# Minibinder mutations against a DUF2147 domain-containing protein

The target is a DUF2147 domain-containing protein from Hyphomicrobiales.

Target sequence: MFKYLLLTASLNLAVVPAHAQDPAGVQGIWSGQGEGDLTVDLKHLQDDIYKISIETTVAMEGDLPGCGGGVGGEVKLDKTGGNFFVENESYDPDSSIPGLKERYCEIGLTFTEGRKLLLEERSGCIGYHGASCGFSGELLHDDAGL

Starting binder sequence: MKYYSYEDLLKNEDGYYEFIAYEAESLIIRYIRVKKKKNPDEEELKSLLEKIKELIEELKGDPKLYEFYKEVYEKLQ

This is the structural model for those sequences.
């Protein structure tokens, strides 16, 4: 007694392209410490382009007034990192104010082993956070250790 | 050099006016960004100018910084 399972090859091999979602493997929430309490939200859009949101906070504590900031946009990422930048609409190369002579807010991203993300604020981001905080630091993905 | 901890500034009065100037510069840049929007929020612009002016008044303890940012403030308007 033999049962023939006729699996008709109308099973379309719907080959979902590898890495159609999150090709760098980096999307999600990253959090850590540095020039504040840091949060990065990465969402894959298409190809190697991600939507990024970067936030820093220093809570008010006693007489200390706190600090905060945030910046976001789109960034190209691979599994090793990328460079996020956004043009400052305030850019004025003839200004006597140092921050107005910086054309871009630039932040480097480096992914390393253990689901770590290193943020490095390069230049031009003064208009996106207060004086007592910034975007540089080391973060872990919410999935670290899983 | 742009990052200051508040604790460090409270302990080091030499950095106090430089911190105030940095805060003023940060707000000036935000003011320009907001003003360049198609429909800028006038209440936000007014609030930013008031905060910038308050910070500049604190700079009177450093006459060079005060004169510099006073002239910047007058050009924003």
């Amino acid at each position: 007694m033999f049962k023939y399972l006729l699996l008709t090859a109308s099973l379309n091999l719907a080959v979902v392209p590898a890495h159609a979602q999150d090709p760098a493997g980096v999307q999600g929430i990253w959090s850590g410490q540095g020039e504040g309490d840091l949060t990065v939200d990465l969402k894959h859009l298409q190809d190697d382009i991600y939507k990024i949101s970067i936030e820093t906070t220093v809570a008010m504590e006693g007489d200390l007034p706190g600090c905060g900031g945030g910046v976001g946009g789109e960034v190209k990422l691979d599994k090793t990192g990328g460079n996020f930048f956004v043009e400052n609409e305030s850019y004025d190369p003839d200004s006597s104010i140092p921050g107005l002579k910086e054309r871009y807010c630039e932040i480097g991203l480096t992914f390393t082993e253990g689901r770590k993300l290193l943020l490095e604020e390069r230049s031009g981001c003064i208009g996106y956070h207060g004086a007592s905080c910034g975007f540089s630091g080391e973060l872990l993905h919410d999935d670290a250790g899983l | 050099m742009k990052y200051y901890s508040y604790e460090d500034l409270l302990k080091n009065e030499d950095g106090y006016y430089e911190f105030i100037a940095y805060e003023a510069e940060s707000l000036i840049i935000r003011y320009i960004r907001v003003k360049k929007k198609k429909n800028p929020d006038e209440e936000e612009l007014k609030s930013l100018l008031e905060k910038i002016k308050e910070l500049i008044e604190e700079l009177k303890g450093d006459p060079k910084l005060y004169e510099f940012y006073k002239e910047v403030y007058e050009k924003l308007q």

All structures and binding effects described here are computed predictions, not measurements.

## Glutamate 7 to leucine

How does this mutation in the binder's first helix compare with the starting design, which is the reference until a variant improves on it?

Predicted binding is about the same, so the reference stays. Neither side chain touches the target steadily. The binder's Tyr4 loses its backbone hydrogen bond to target Ala131, with no evident net cost.

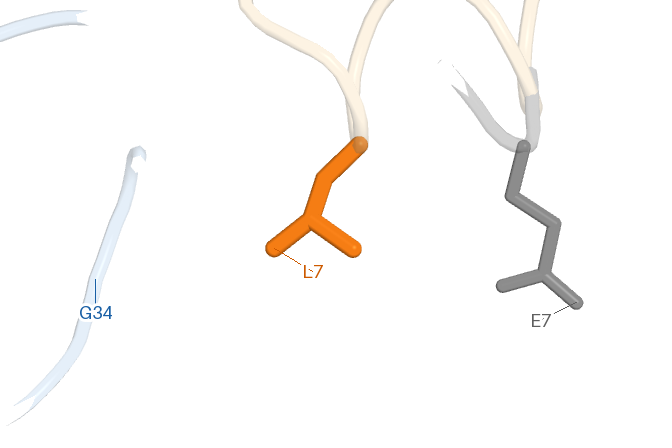
Glutamate 7 to leucine near target Gly34, with the old binder laid onto the new pose, the old side chain gray, the new one orange and target residues blue. These views use one predicted model apiece and draw its polar contacts as dashes; the text follows the consensus of the predictions, so the two can differ.

## Tyrosine 22 to phenylalanine, isoleucine 28 to aspartate

What follows from these two mutations in the binder's second helix?

The variant is predicted to bind worse, and its placement is uncertain. In the reference, Tyr22 rests against target Ile126 and Ala131, while Ile28 grazes target Ile97. Removing a hydroxyl or putting charge near a nonpolar residue could each be responsible.

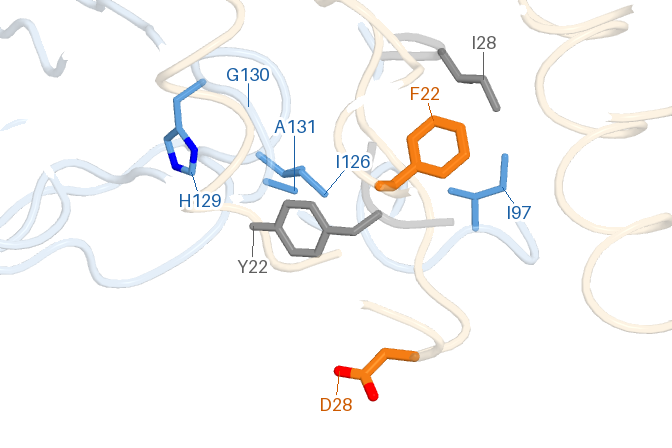
Tyrosine 22 to phenylalanine and isoleucine 28 to aspartate, laid onto the earlier pose, with target Ile97, Ile126 and Ala131.

## Tyrosine 22 to valine

How does the binder fare with a small, branched side chain here?

It is expected to be a stronger binder and becomes the reference. Valine keeps tyrosine's contacts with target Ile126 and Ala131. The binder's Tyr4 now packs against Ala131 too, although its Glu25 loses touch with Ile126. A compact group may let the helix settle more comfortably.

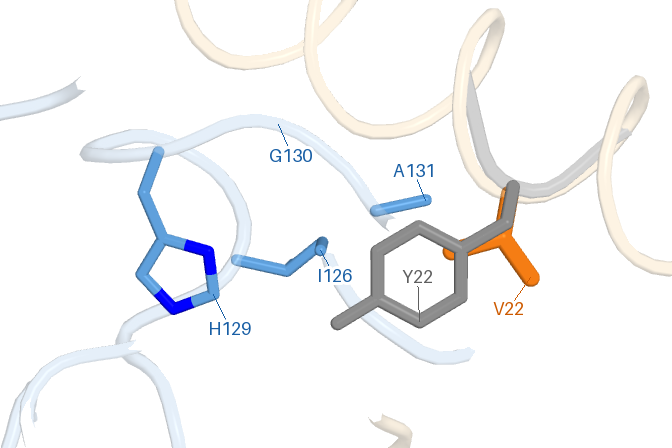
Tyrosine 22 to valine, with target Ile126, His129, Gly130 and Ala131.

## Glutamate 7 to leucine, alongside Val22

What does this first-helix mutation do in a binder that carries Val22?

Predicted binding is much weaker, and no reliable pose emerges. Glu7 has no steady target contact in the reference, so the contacts offer no explanation. A mutation that is neutral in one sequence need not be neutral in a close relative.

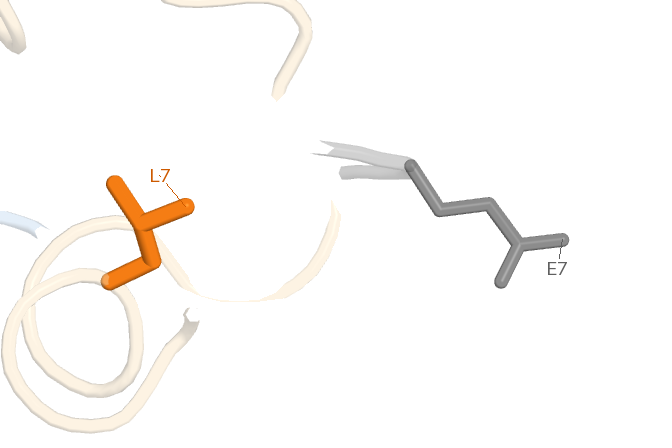
Glutamate 7 to leucine, laid onto the earlier pose, with no target residue close enough to draw.

## Tyrosine 6 to glutamate, isoleucine 32 to valine, lysine 36 to asparagine

What happens when these mutations span the binder's first two helices?

The variant is inferior by the score. Glu6 keeps tyrosine's contact with target Leu64 but brings negative charge near target Glu61. Val32 retains target Ser90 and adds Leu100, while Asn36 preserves lysine's hydrogen bond to the target's Glu89 backbone but loses the packing there. The binder's Phe19 also gains contact with target Pro65. Charge repulsion is a plausible cause, though it is not isolated.

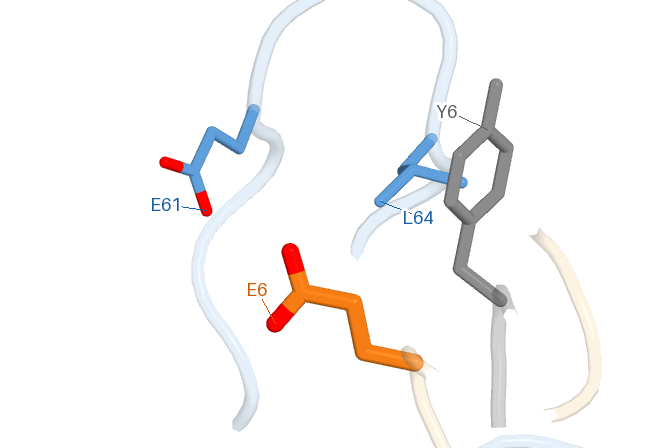
Tyrosine 6 to glutamate, with target Glu61 and Leu64.

## Isoleucine 29 to alanine

What is the effect of shortening this side chain in the binder's second helix?

The variant is predicted to bind far worse and has no dependable pose. Ile29 lies against target Gly99, Leu100 and Gly127. Glycines leave room for a partner's side chain to approach the backbone, and alanine is probably too short to fill that space.

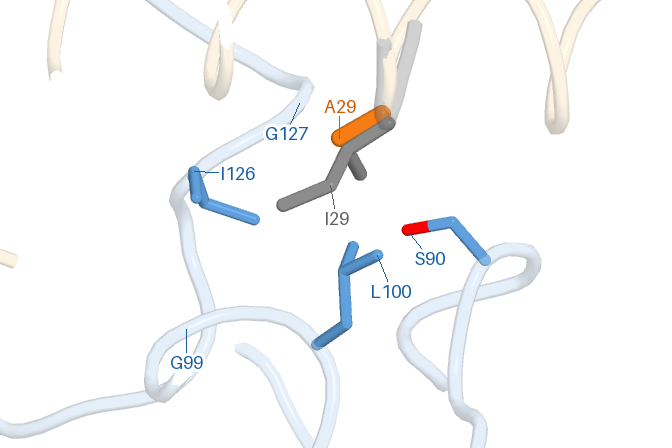
Isoleucine 29 to alanine, with target Gly99, Leu100 and Gly127.

## Glutamate 23 to lysine

How does a charge reversal in the binder's second helix turn out?

A much weaker binder is expected, with no settled position on the target. Glu23 packs against target Ala131 and, in the starting design, also hydrogen-bonds to its backbone. Lysine may suit that backbone poorly, but the reference shows no salt bridge whose loss would explain the drop.

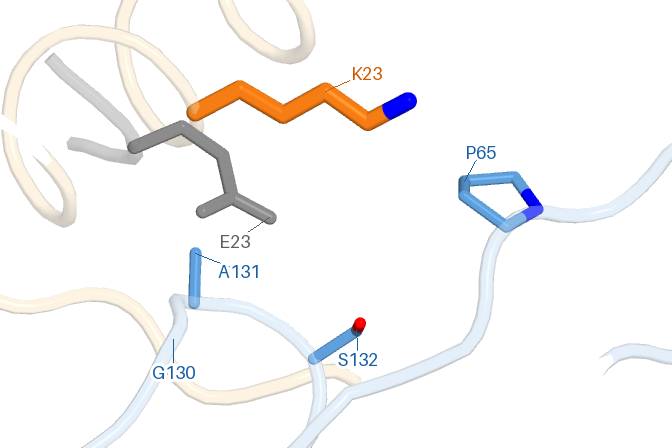
Glutamate 23 to lysine, laid onto the earlier pose, with target Gly130, Ala131 and Ser132.

## Glutamate 25 to arginine, isoleucine 29 to methionine, phenylalanine 68 to isoleucine

What comes of these mutations in the binder's second and fourth helices?

By the score the variant is far inferior, and its pose is unresolved. All three original residues meet one stretch of the target: Glu25 touches Ile97 and hydrogen-bonds to the Gly99 backbone, Ile29 covers Gly99 and Leu100 as well as nearby Gly127, and Phe68 rests on Ser96 and Ile97. Changes of charge and shape may both disturb this fit.

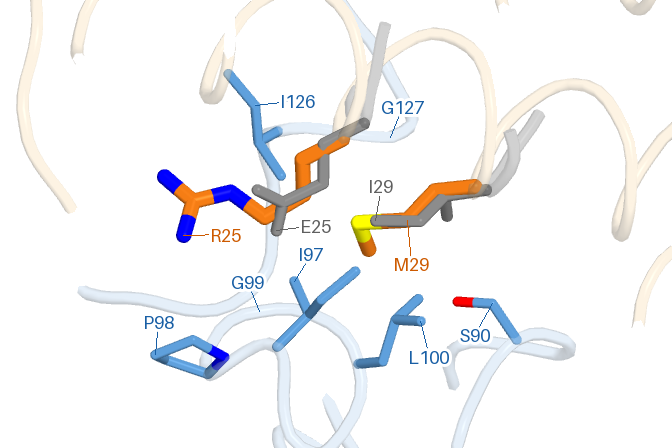
Isoleucine 29 to methionine and glutamate 25 to arginine, with target Ile97, Gly99, Leu100 and Gly127.

## Lysine 2 to glutamine, arginine 33 to tyrosine

How does the binder respond to losing positive charges near its N-terminus and in its second helix?

Predicted binding weakens sharply, leaving no trustworthy pose. Lys2 has no steady target contact, whereas Arg33 hydrogen-bonds to the target's Gly127 backbone and leans on Tyr128. That makes position 33 the likelier cause, since a rigid ring cannot easily mimic arginine's flexible reach.

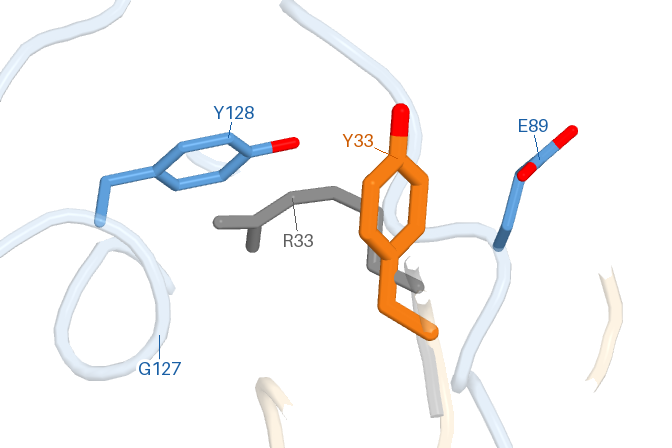
Arginine 33 to tyrosine, with target Glu89, Gly127 and Tyr128.

## Serine 5 to valine, isoleucine 56 to valine

What do valines in the binder's N-terminal loop and third helix do?

The variant is superior by the score, and both mutations join the reference. Neither position contacts the target steadily, before or after. An effect on the binder's own shape is possible, but the contacts do not account for the gain.

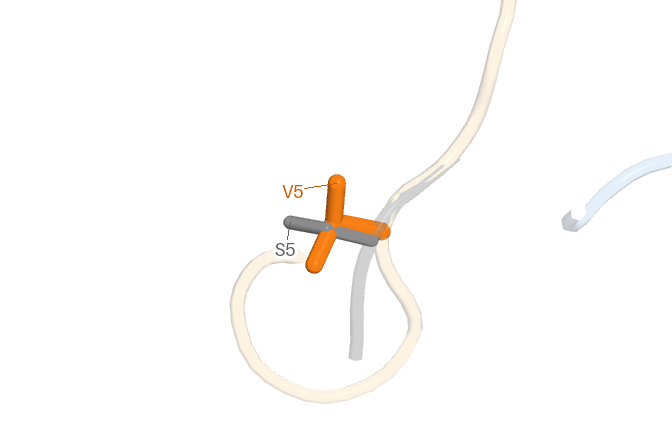
Serine 5 to valine, with no target residue close enough to draw.

## Glutamate 25 to leucine

What results from making this second-helix binder residue nonpolar?

The variant is predicted to bind much worse. Glu25 packs against target Ile97 and hydrogen-bonds to the Gly99 backbone, but leucine only brushes these residues. Its side chain cannot form hydrogen bonds, which suggests that this spot needs glutamate's polar tip despite the nonpolar neighbors.

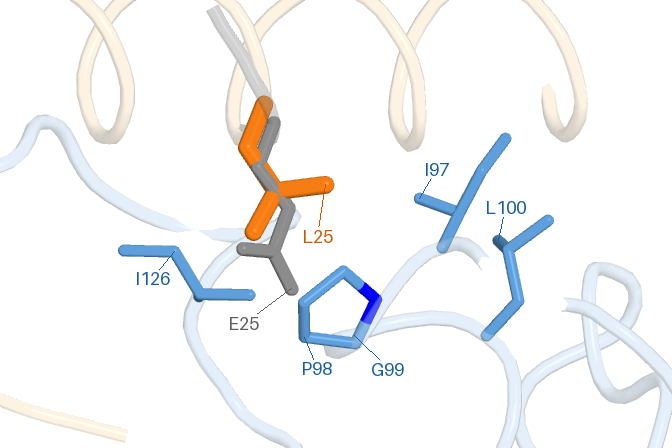
Glutamate 25 to leucine, with target Ile97, Pro98 and Gly99.

## Isoleucine 32 to valine, tyrosine 69 to tryptophan, valine 72 to alanine

How does resizing these side chains in the binder's second and fourth helices work out?

Predicted binding is stronger, and the reference takes on all three mutations. Val32 maintains contact with target Ser90 and Leu100. Trp69 reaches target Ile97, which tyrosine did not steadily touch, and Ala72 stays against Ile97 as valine did. The larger ring and smaller neighbor may enclose Ile97 better, though no single mutation can be credited.

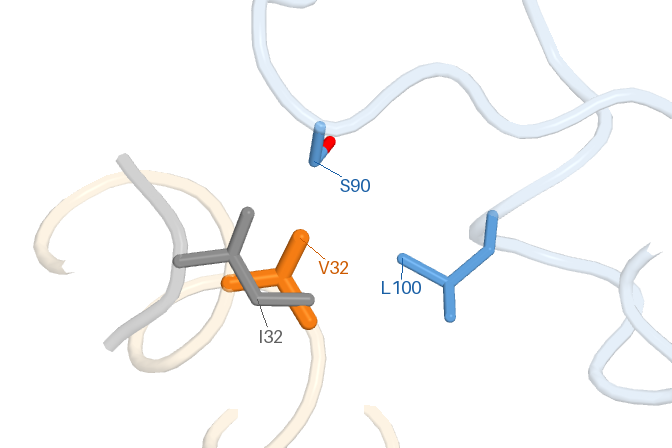
Isoleucine 32 to valine, with target Ser90 and Leu100.

## Glutamate 25 to phenylalanine, arginine 30 to tryptophan, valine 32 to alanine

What happens with two new rings and an alanine along the binder's second helix?

The variant is expected to be a far weaker binder, and its docking is uncertain. Phenylalanine cannot supply Glu25's hydrogen bond to target Gly99. Tryptophan adds bulk where Arg30 skims target Gly127, and alanine shortens the side chain meeting target Ser90 and Leu100. Any of these could contribute.

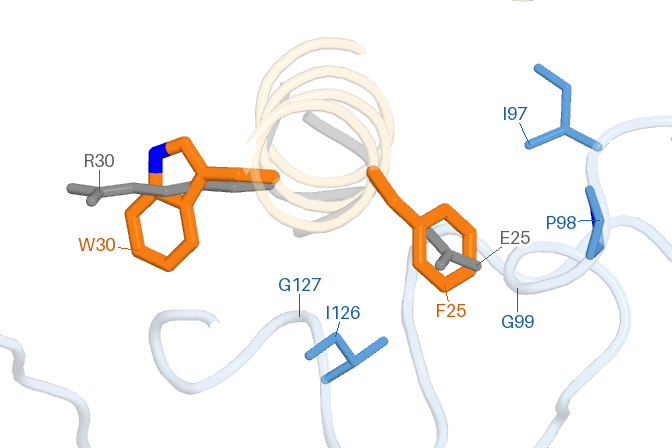
Glutamate 25 to phenylalanine and arginine 30 to tryptophan, with target Ile97, Gly99 and Gly127.

## Alanine 72 to aspartate

How does a negative charge fare here in the binder's fourth helix?

The variant is predicted to bind worse. Asp72 keeps alanine's contact with target Ile97 and adds a hydrogen bond to target Ser96, and the binder's Ile28 now packs against Ile97 too. Shielding a charge from water beside this nonpolar residue probably costs more than the new contacts return.

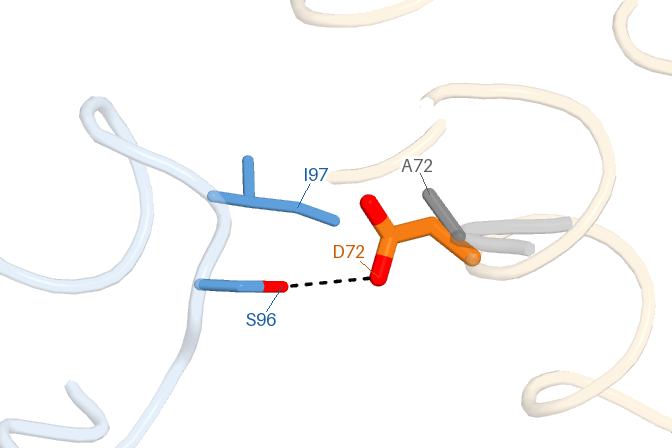
Alanine 72 to aspartate, with target Ser96 and Ile97.

## Arginine 33 to glutamine, lysine 36 to glutamate

What follows from replacing these basic residues late in the binder's second helix?

Predicted binding is far weaker. Arg33's hydrogen bond to target Gly127 and its packing on Tyr128 give way to glancing contacts. Glu36 loses lysine's hydrogen bond to the target's Glu89 backbone and only skims Glu89 and Ser90. Long hydrogen-bond donors seem better suited to this region.

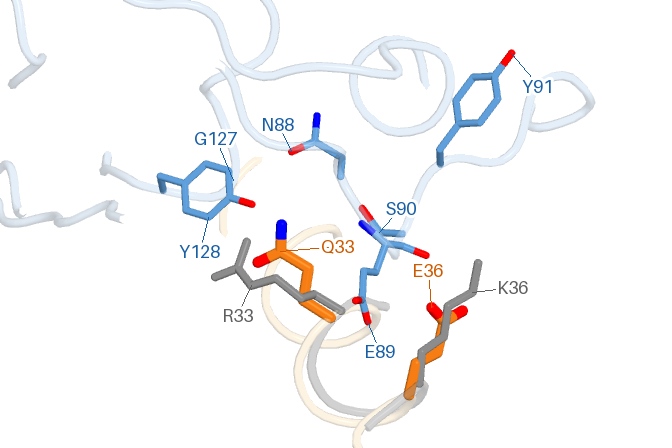
Arginine 33 to glutamine and lysine 36 to glutamate, with target Glu89, Ser90, Gly127 and Tyr128.

## Tyrosine 4 to phenylalanine, isoleucine 28 to alanine

What does trimming these residues in the binder's N-terminal loop and second helix do?

A stronger binder is expected, and this variant becomes the reference. Tyr4 has no steady contact in the preceding design, but Phe4 packs against target Ala131 and forms a backbone-to-backbone hydrogen bond with it. Ala28 still grazes target Ile97, though no longer Leu100. The binder's Arg30 gains a hydrogen bond to the target's His129 backbone, while Glu25 stops packing on Ile97. Together, the mutations may seat the binder better.

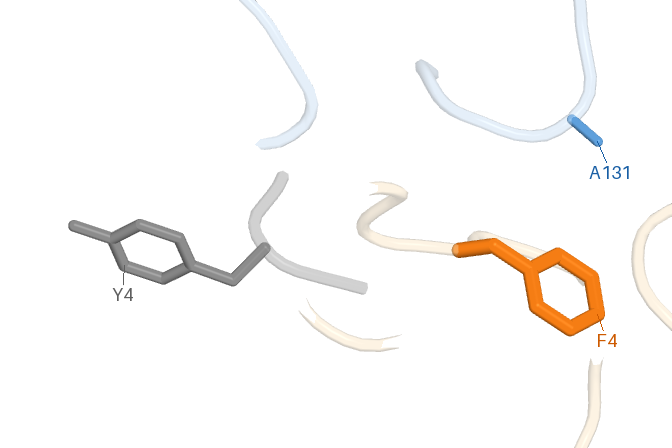
Tyrosine 4 to phenylalanine beside target Ala131, with the old binder laid onto the new pose.

## Valine 22 to tyrosine, glutamate 23 to phenylalanine

How do adjacent aromatic residues fare in the binder's second helix?

The variant is far inferior by the score. Both positions still touch target Ala131, Tyr22 also meets Ile126, and the binder's Ile29 gains contact with Ile126. However, binder Phe4 loses its hold on Ala131, and binder Ser26 loses its hydrogen bond to the Ile126 backbone. The rings may crowd this surface, consistent with valine's earlier advantage.

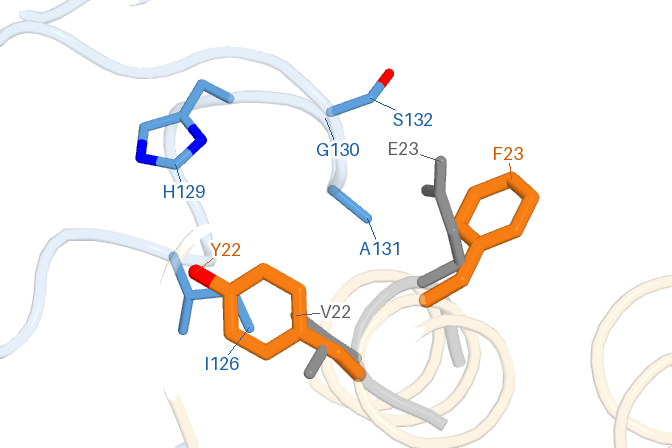
Valine 22 to tyrosine and glutamate 23 to phenylalanine, with target Ile126, Gly130 and Ala131.

## Valine 22 to leucine, arginine 33 to asparagine

What comes of lengthening one side chain and shortening another in the binder's second helix?

Predicted binding is weaker. Leu22 preserves contact with target Ile126 and Ala131, but Asn33 leaves target Gly127 and Tyr128 to touch Glu89 and hydrogen-bond to Ser90. The binder's Arg30 and Lys36 lose hydrogen bonds to target His129 and Tyr91, and its Phe4 stops packing on Ala131. New packing against target Ile97, Pro98 and Ser132 apparently fails to compensate.

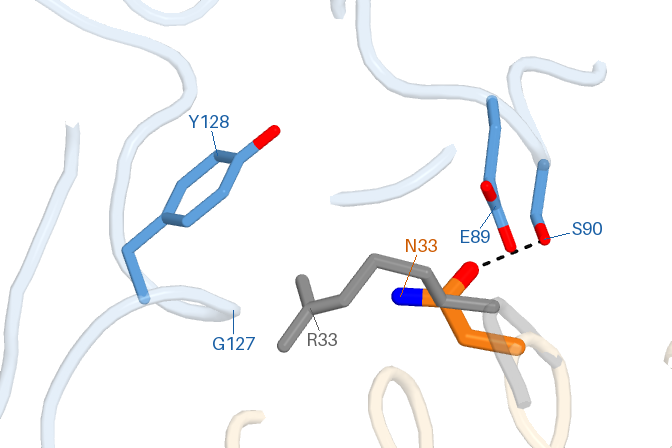
Arginine 33 to asparagine, with target Glu89, Ser90, Gly127 and Tyr128.

## Phenylalanine 19 to aspartate, glutamate 25 to arginine, arginine 33 to threonine

What is the effect of redistributing charge along the binder's second helix?

The variant is predicted to bind far worse, with no reliable pose. It replaces the ring against target Ala131, the glutamate bonded to target Gly99 and the arginine that reaches target Gly127 and Tyr128. Each loss is plausibly harmful, but their shares cannot be separated.

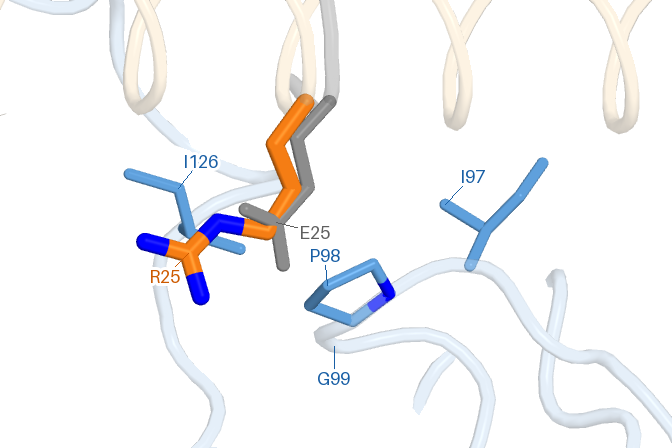
Glutamate 25 to arginine, with target Ile97, Pro98 and Gly99.

## The final design

The best design carries Phe4, Val5, Val22, Ala28, Val32, Val56, Trp69 and Ala72. It is predicted to bind far better than the starting design, with a confidently modelled interface.

Final binder sequence: MKYFVYEDLLKNEDGYYEFIAVEAESLAIRYVRVKKKKNPDEEELKSLLEKIKELVEELKGDPKLYEFWKEAYEKLQ

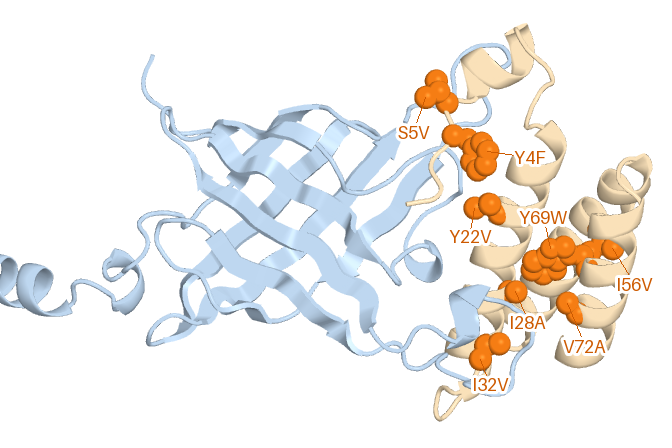
The final complex, with the target pale blue, the binder pale orange and side chains that differ from the start as orange spheres.

## What this target wants from a binder

The predictions favor a second helix that pairs close packing with hydrogen bonds to the target's backbone. Single mutations give the clearest support for compact Val22 against target Ile126 and Ala131, Glu23 beside Ala131, Glu25 as a likely hydrogen-bond acceptor for Gly99, and hydrophobic Ile29 across Gly99, Leu100 and Gly127.

The binder's Ser26, Arg30, Arg33 and Lys36 add backbone hydrogen bonds, to target Ile126 and His129, His129, Gly127, and Glu89 and Tyr91, respectively. Every variant replacing Arg33 is predicted to bind worse, though each carries other mutations.

Around this helix, the favored design sets aromatic Phe4 and Phe19 against target Ala131, Tyr3 against Glu35, Ser132 and Cys133, and Tyr6 against Leu64 and Pro65. Val32 meets target Ser90 and Leu100, Phe68 meets Ser96, and large Trp69 and small Ala72 share Ile97.

The predictions argue against leucine at binder position 7 alongside Val22, lysine at 23, loss of the carboxylate at 25, a very short side chain at 29 and aspartate at 72. More tentatively, they disfavor bulky rings at 22 and 23 and negative charge at 6 or 36.